The target is small ribosomal subunit protein bS6 from Alphaproteobacteria.

Target sequence: MNKFEAVLLLSPDISSTLLKKEIDAFLGIISSNEGKIINEEDWGLRDLSYKIANHKKAFYQFFQIELIGSKIQVIKKSLSQNDKILRHLFVKVEDHQELPTKLQNEKK

Starting minibinder: GEDEDEDFGISFEEIREAAEEFEKELPKVNSPAFKNAYKELKSAVNEGDEELAREYLAVVRDMYEYLR

Backbone model:
């Protein structure tokens, strides 16, 4: 089992209900490949500096997961077939960072 | 009418220069996900894939703004 961070960029055109379903589907892909979901963070709907897949915005979703390393390619292939997932990024890490990594930029 | 779809955002040379600027920012952001996005940007630049490089520059820039 190797530790990974994953970031998904999802289509801005989906409702919050569909966004939840897409996230659940991703988690299901991880689980069905004998992976483990450690934590997740919602980074929200963000303006893109440049268009990605012809979109000016994207939902950013951050995940801490554990996978058998050979499963990464199968998972990436499944994600590439989903047109609601604009991009996916995976990086192997030695340790999962403390959460929340979400920075609250609101001032009170 | 005419629209904004004809612009490329920035040129490939400008993308490469921006990547060099973000290389200087790598030590300032202690995030494996950010460092990985930068690696993808650099790979796309090295391969000469302008469209992919532009997209990863957006990801790198957006992540930098969120994480810093």

Every structure and binding outcome here is a computed prediction, and none has been measured.

## Mutant 1: Leu57 and Tyr66

Problem: The binder's Leu57 rests on the target's Tyr50, and its Tyr66 lies against the target's Trp43, Arg46 and Lys102. Could Leu57 to Phe with Tyr66 to Glu give a tighter hold?

Solution: No, the predicted hold is far looser, with no reliable binding pose. Losing the ring at 66 may strip away useful packing, though either substitution could be responsible.

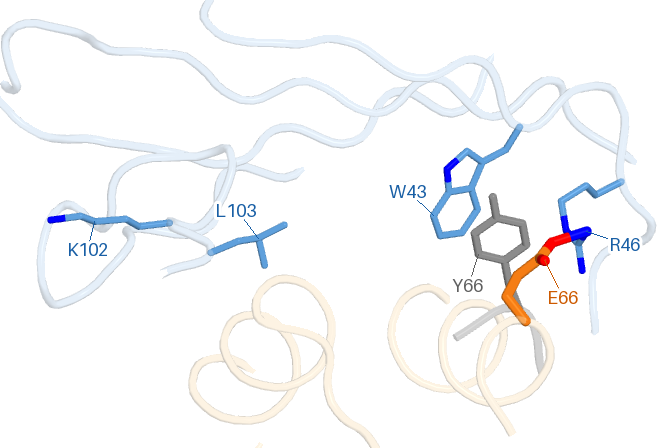
Tyr66 to Glu, with the old side chain gray, the new one orange, and target residues including Trp43, Arg46 and Lys102 blue. Dashes in these pictures mark polar contacts in a single prediction; the text goes by what most predictions agree on, which may be fewer bonds.

## Mutant 2: Glu40 and Val59

Problem: The binder's Glu40 grazes the target's Leu89, while its Val59 just reaches the target's Leu9, Ile52, Tyr60 and Leu89. Is Glu40 to Trp with Val59 to Trp bad news for binding?

Solution: Yes, very bad news in the prediction, which finds no convincing complex. Tryptophan may be too large for the space around 59, but its effect is not isolated.

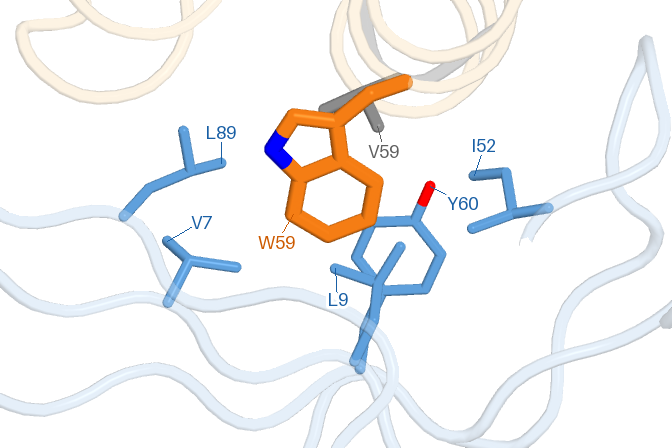
Val59 to Trp, overlaid on the parent's pose, among target Leu9, Ile52, Tyr60 and Leu89.

## Mutant 3: Glu55 and Leu57

Problem: The binder's Glu55 touches target Ile52 and forms a salt bridge with target Arg87, and its Leu57 meets target Tyr50. Should Glu55 to Leu with Leu57 to Ala count as a gain of binding?

Solution: No, predicted binding falls sharply and the pose becomes uncertain. The pair removes a charge and trims a hydrophobic side chain, and either loss might matter.

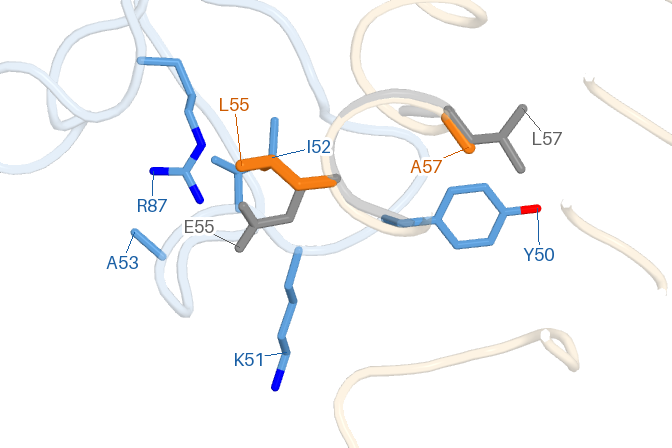
Glu55 to Leu and Leu57 to Ala, overlaid on the parent's pose, near target Tyr50, Ile52 and Arg87.

## Mutant 4: Arg61 and Met63

Problem: The binder's Arg61 leans on target Ser49, and its Met63 on target Val7 and Trp43. Is the binder worse than its parent after Arg61 to Lys and Met63 to Tyr?

Solution: Yes, it is expected to bind far worse and cannot be placed reliably. Lysine keeps the charge, so a rigid ring replacing flexible methionine is the likelier, though unproven, cause.

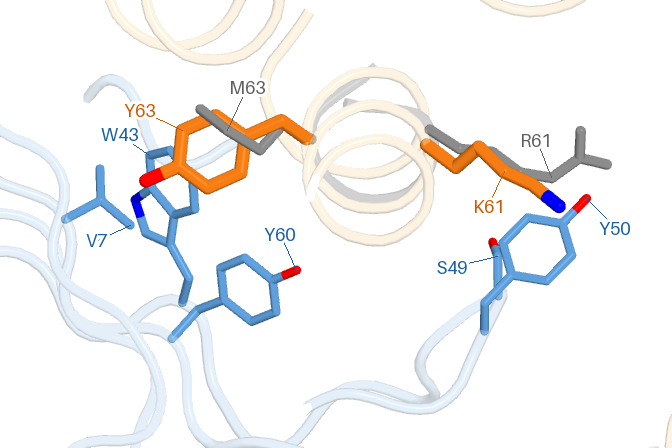
Arg61 to Lys and Met63 to Tyr, overlaid on the parent's pose, near target Val7, Trp43 and Ser49.

## Mutant 5: Glu55

Problem: Could Glu55 to Leu alone, at the binder's contact with target Ile52 and Arg87, tighten the hold?

Solution: No, the computed hold is much looser, with no dependable pose. Leucine could suit Ile52 but cannot pair with Arg87, which suggests the salt bridge matters. This substitution would be enough to account for mutant 3.

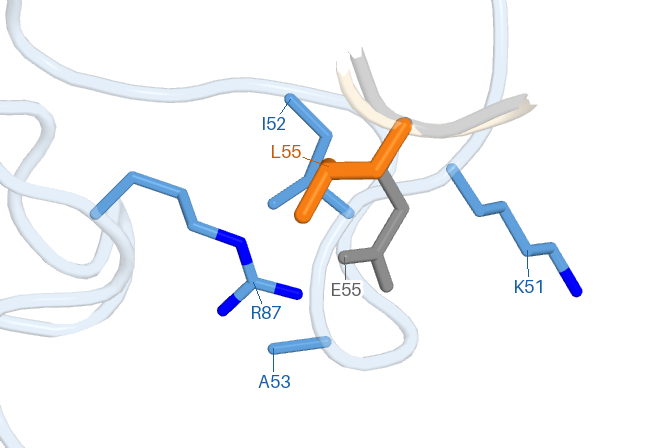
Glu55 to Leu, overlaid on the parent's pose, beside target Ile52 and Arg87.

## Mutant 6: Ala58

Problem: The binder's Ala58 nestles against the target's Tyr50 and Ile52. Does Ala58 to Trp spell bad news for binding?

Solution: Yes, modelled binding is far weaker, and no clear docking emerges. Where a methyl group already reaches the target, a double ring probably forces the surfaces apart.

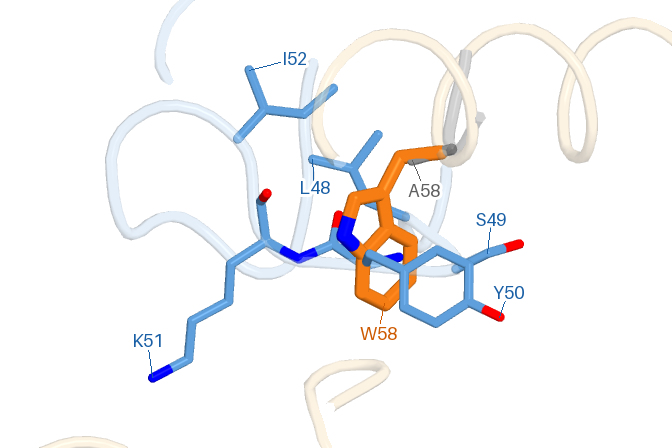
Ala58 to Trp, overlaid on the parent's pose, beside target Tyr50 and Ile52.

## Mutant 7: Arg61

Problem: The binder's Arg61 contacts the target's Ser49. Should Arg61 to Ile be considered a gain-of-binding substitution?

Solution: Yes, it gains predicted binding and becomes the parent. Ile61 touches the same serine, so the contacts do not explain the gain. Perhaps a shorter, uncharged side chain is easier to settle here.

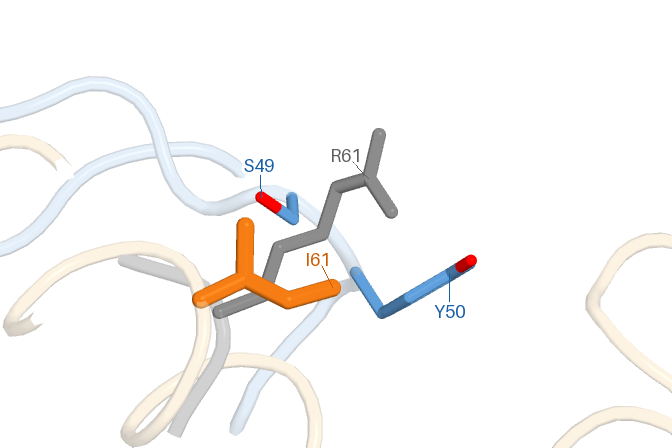
Arg61 to Ile beside target Ser49 and Tyr50.

## Mutant 8: Pro32 and Val59

Problem: The binder's Pro32 sits against target Glu5 and Val93, and its Val59 skims target Leu9, Ile52, Tyr60 and Leu89. Do Pro32 to Lys and Val59 to Ala make a worse binder than the parent?

Solution: Yes, a far worse one by prediction, without a trustworthy pose. Alanine may leave a gap at the hydrophobic patch, or lysine may fit poorly where compact proline sat.

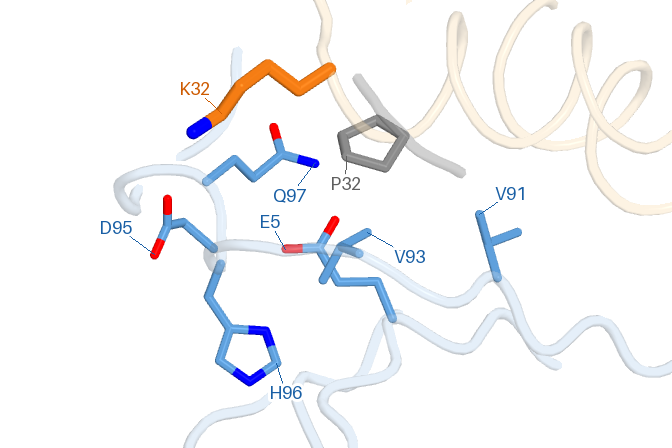
Pro32 to Lys near target Glu5, Val91 and Val93.

## Mutant 9: Ala33, Leu57 and Asp62

Problem: The binder's Ala33 makes a backbone hydrogen bond to target Glu5, and its Leu57 touches target Tyr50. Its Asp62 hydrogen-bonds to the target's Arg46, Ser49 and Tyr60 and also contacts Leu48. Could Ala33 to Ile, Leu57 to Trp and Asp62 to Arg strengthen the hold?

Solution: No, the predicted hold is far looser and the placement unresolved. A long, positive arginine plausibly disrupts the hydrogen bonds around 62, although the other substitutions may contribute.

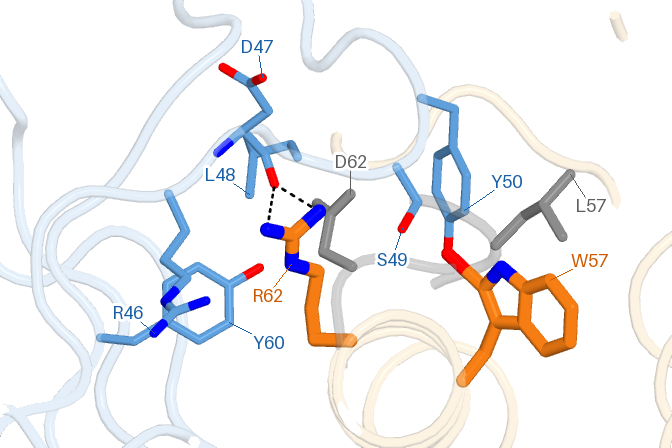
Asp62 to Arg and Leu57 to Trp near target Arg46, Ser49, Tyr50 and Tyr60.

## Mutant 10: Ala58, Ile61 and Arg68

Problem: The binder's Ala58 meets target Tyr50 and Ile52, its Ile61 meets target Ser49, and its Arg68 brushes target Glu106. Are Ala58 to Lys, Ile61 to Tyr and Arg68 to Leu bad news?

Solution: Yes, computed binding drops steeply, leaving no credible pose. Crowding at 58 would agree with mutant 6, but the three effects cannot be separated.

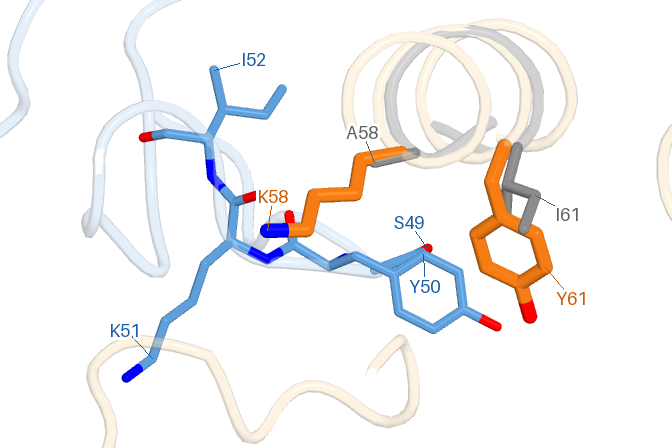
Ala58 to Lys and Ile61 to Tyr, overlaid on the parent's pose, near target Ser49, Tyr50 and Ile52.

## Mutant 11: Asn36, Ala58 and Met63

Problem: The binder's Asn36 hydrogen-bonds to the backbone of target Phe90 and touches target Val91. Its Ala58 contacts target Tyr50 and Ile52, and its Met63 target Trp43. Do Asn36 to Tyr, Ala58 to Pro and Met63 to Ile amount to a gain of binding?

Solution: No, they bring a large predicted loss and no settled complex. Proline inside the helix carrying much of the interface is a natural suspect, and tyrosine may also forfeit the hydrogen bond at 36.

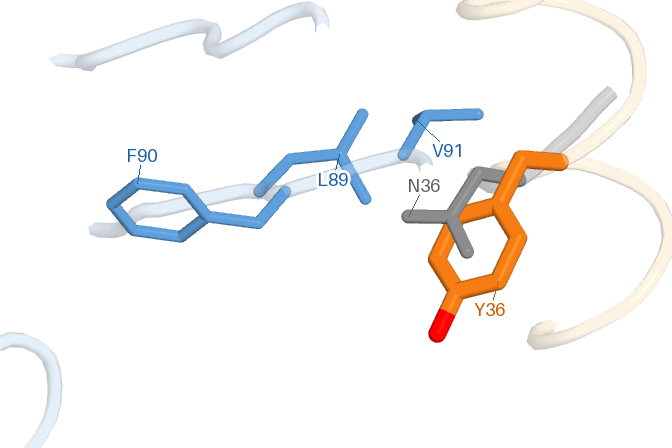
Asn36 to Tyr beside target Leu89, Phe90 and Val91.

## Mutant 12: Ala33 and Asn36

Problem: The binder's Ala33 offers only its backbone hydrogen bond to target Glu5, while its Asn36 engages target Phe90 and Val91. Is binding worse than the parent's after Ala33 to Ile and Asn36 to Gln?

Solution: No, it is predicted to be better, and both substitutions carry forward. Ile33 keeps the backbone bond and adds packing with the target's Glu5, Ala6, Val7, Phe62, Leu89, Phe90 and Val91. Gln36 still touches Val91 but loses the bond to Phe90.

Covering this largely hydrophobic face of the target's strands probably drives the gain, though neither substitution is tested alone. Ile33 also appears in mutant 9, so that loss likely comes from its companions.

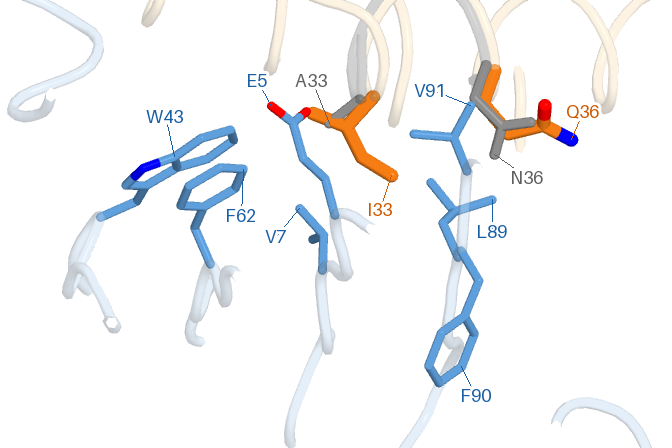
Ala33 to Ile and Asn36 to Gln near target Glu5, Val7, Phe62, Leu89 and Val91.

## Mutant 13: Phe8 and Pro32

Problem: The binder's Phe8 grazes target Lys51, and its Pro32 rests on target Glu5 and Val93. Could Phe8 to Trp with Pro32 to Asn give a tighter hold?

Solution: No, the modelled hold stays similar, and the parent is kept. Trp8 only brushes target Tyr50, while Asn32 retains Val93 and lets go of Glu5. Proline itself seems dispensable here.

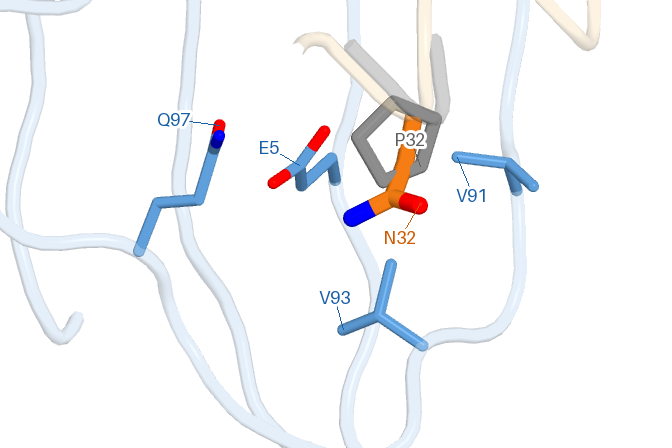
Pro32 to Asn near target Glu5 and Val93.

## Mutant 14: Phe8, Val59 and Met63

Problem: The binder's Phe8 lightly touches target Lys51, and its Val59 skims target Leu9, Ile52, Tyr60 and Leu89. Its Met63 lies against target Val7 and Trp43. Are Phe8 to Tyr, Val59 to Ile and Met63 to Ile bad news for binding?

Solution: No, the prediction is good news, and this mutant becomes the parent. Ile59 now presses against the target's Leu9, Ile52 and Arg87. Ile63 keeps only Trp43, and Tyr8 grazes target Tyr50. Elsewhere, binder Asn30 gains a backbone hydrogen bond to target Asn105, while binder Ile33 and Leu67 stop packing against target Glu5 and Trp43, respectively.

The likeliest reading is that one extra carbon at 59 fills a space for which alanine is too small and tryptophan too large, although all three come with other substitutions.

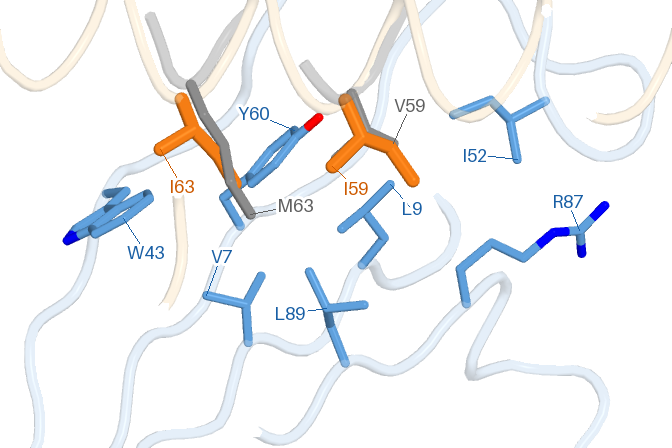
Val59 to Ile and Met63 to Ile among target Leu9, Trp43, Ile52 and Arg87.

## Mutant 15: Ala37 and Arg54

Problem: The binder's Ala37 just reaches target Leu89, and its Arg54 lies on target Tyr50. Should Ala37 to Gly with Arg54 to Pro be considered a gain of binding?

Solution: No, the predicted effect is neutral, so the parent stays. Both new residues keep those contacts. Binder Ile33 regains packing with target Glu5, while some packing with target Leu48 and Ser49 disappears. Proline may be tolerated at 54 because it lies nearer the start of the helix than 58 does.

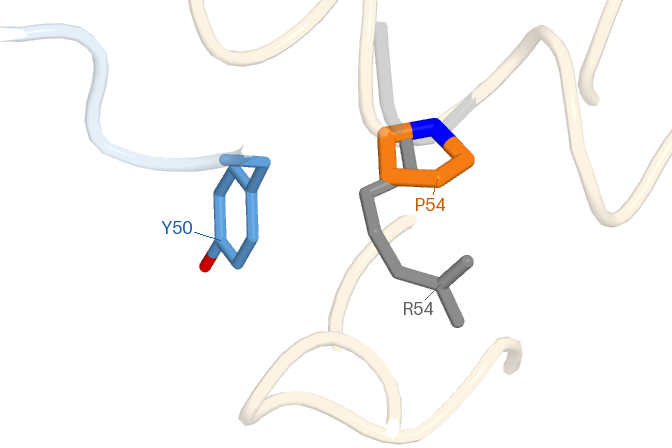
Arg54 to Pro beside target Tyr50.

## Mutant 16: Gly9 and Asp62

Problem: The binder's Gly9, in a loop, has no lasting target contact. Its Asp62 touches target Leu48 and Tyr60 and hydrogen-bonds to target Ser49 and Tyr60. Is the binder worse than its parent after Gly9 to His and Asp62 to Ser?

Solution: No, it is expected to bind better, and both substitutions are kept. His9 has no steady partner either, and Ser62 retains only the packing and hydrogen bond with Tyr60. Binder Ile33 loses target Phe62, and binder Ala58 and Ile61 lose target Ser49.

These thinner contacts do not explain the gain. Serine may avoid the cost of burying a charge, but an effect of His9 cannot be excluded.

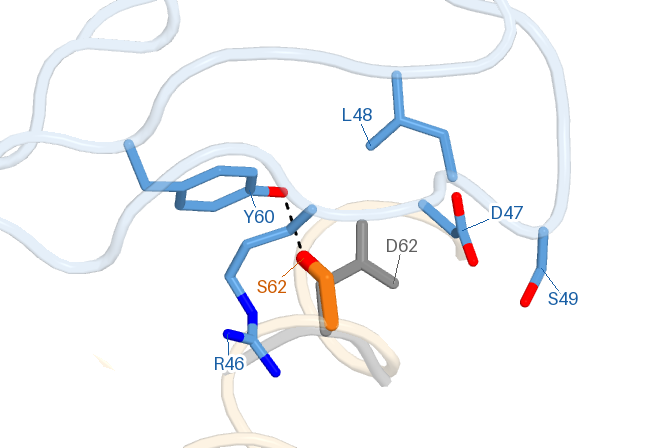
Asp62 to Ser near target Leu48, Ser49 and Tyr60.

## Mutant 17: Tyr8, Val29 and Glu55

Problem: The binder's Tyr8 brushes target Ser49 and Tyr50, and its Val29 brushes target Asn105. Its Glu55 touches target Ile52 and pairs with target Arg87. Could Tyr8 to Trp, Val29 to Arg and Glu55 to Ile tighten the hold?

Solution: No, the computed hold is far looser. Trp8 and Arg29 make only glancing contacts, and Ile55 touches Ile52 and Arg87 without the salt bridge. Binder Ile33 loses its backbone bond to target Glu5, though binder Asp5 gains a salt bridge to target Lys56. Given mutant 5, the missing charge at 55 is the probable cause.

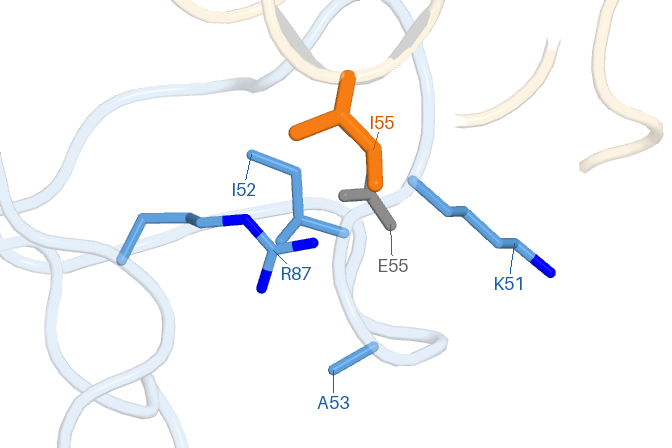
Glu55 to Ile beside target Ile52 and Arg87.

## Mutant 18: Ser62 and Arg68

Problem: The binder's Ser62 hydrogen-bonds to target Tyr60. Its Arg68 now bonds to the backbone of target Asn105 and rests on target Lys107. Would Ser62 to Tyr with Arg68 to Tyr be bad news?

Solution: Yes, predicted binding is far weaker. Tyr62 contacts the target's Trp43, Arg46 and Tyr60 and bonds to the Trp43 backbone instead of Tyr60, while binder Tyr66 loses Arg46. Tyr68 touches Asn105 without a hydrogen bond. The ring at 62 may compete with Tyr66, and the lost bonds may add to the cost.

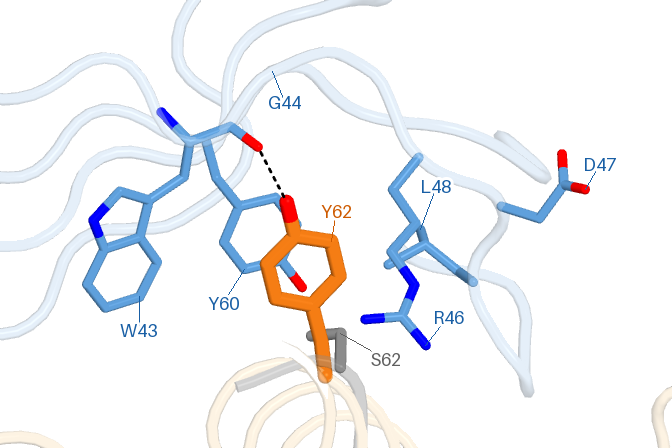
Ser62 to Tyr among target Trp43, Arg46 and Tyr60.

## What the target wants

The best design is mutant 16, predicted to bind far better than the start and with a confidently modelled interface. It carries Phe8 to Tyr, Gly9 to His, Ala33 to Ile, Asn36 to Gln, Val59 to Ile, Arg61 to Ile, Asp62 to Ser and Met63 to Ile.

Final sequence: GEDEDEDYHISFEEIREAAEEFEKELPKVNSPIFKQAYKELKSAVNEGDEELAREYLAIVISIYEYLR

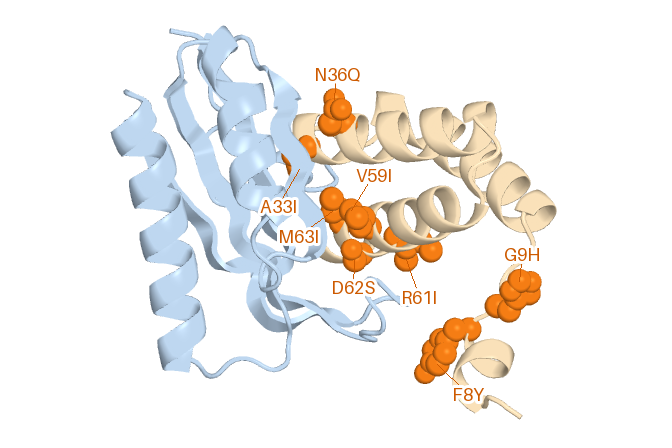
The final complex, with the target pale blue, the binder pale orange and side chains that differ from the start as orange spheres.

The predictions favor a binder that covers hydrophobic patches with medium-sized side chains from two helices. On the binder's third helix, that means Ile33 against target Ala6, Val7 and Leu89, with its backbone bonded to target Glu5. On the fourth, it means Ile59 against target Leu9, Ile52 and Arg87, with binder Ile63 and Tyr66 on target Trp43, and binder Leu57 and a small Ala58 on target Tyr50. Isoleucine over arginine at binder position 61 is the only gain shown by a lone substitution.

Among polar contacts, the predictions favor a negative Glu55 paired with target Arg87 and a small hydrogen-bonding side chain at binder position 62 facing target Tyr60. They disfavor a hydrophobic replacement at 55 and bulk at 58. Less certainly, since the evidence comes from combined substitutions, they also disfavor proline at 58, very large or very small residues at 59, long or aromatic ones at 62, and replacing Tyr66 with an acid.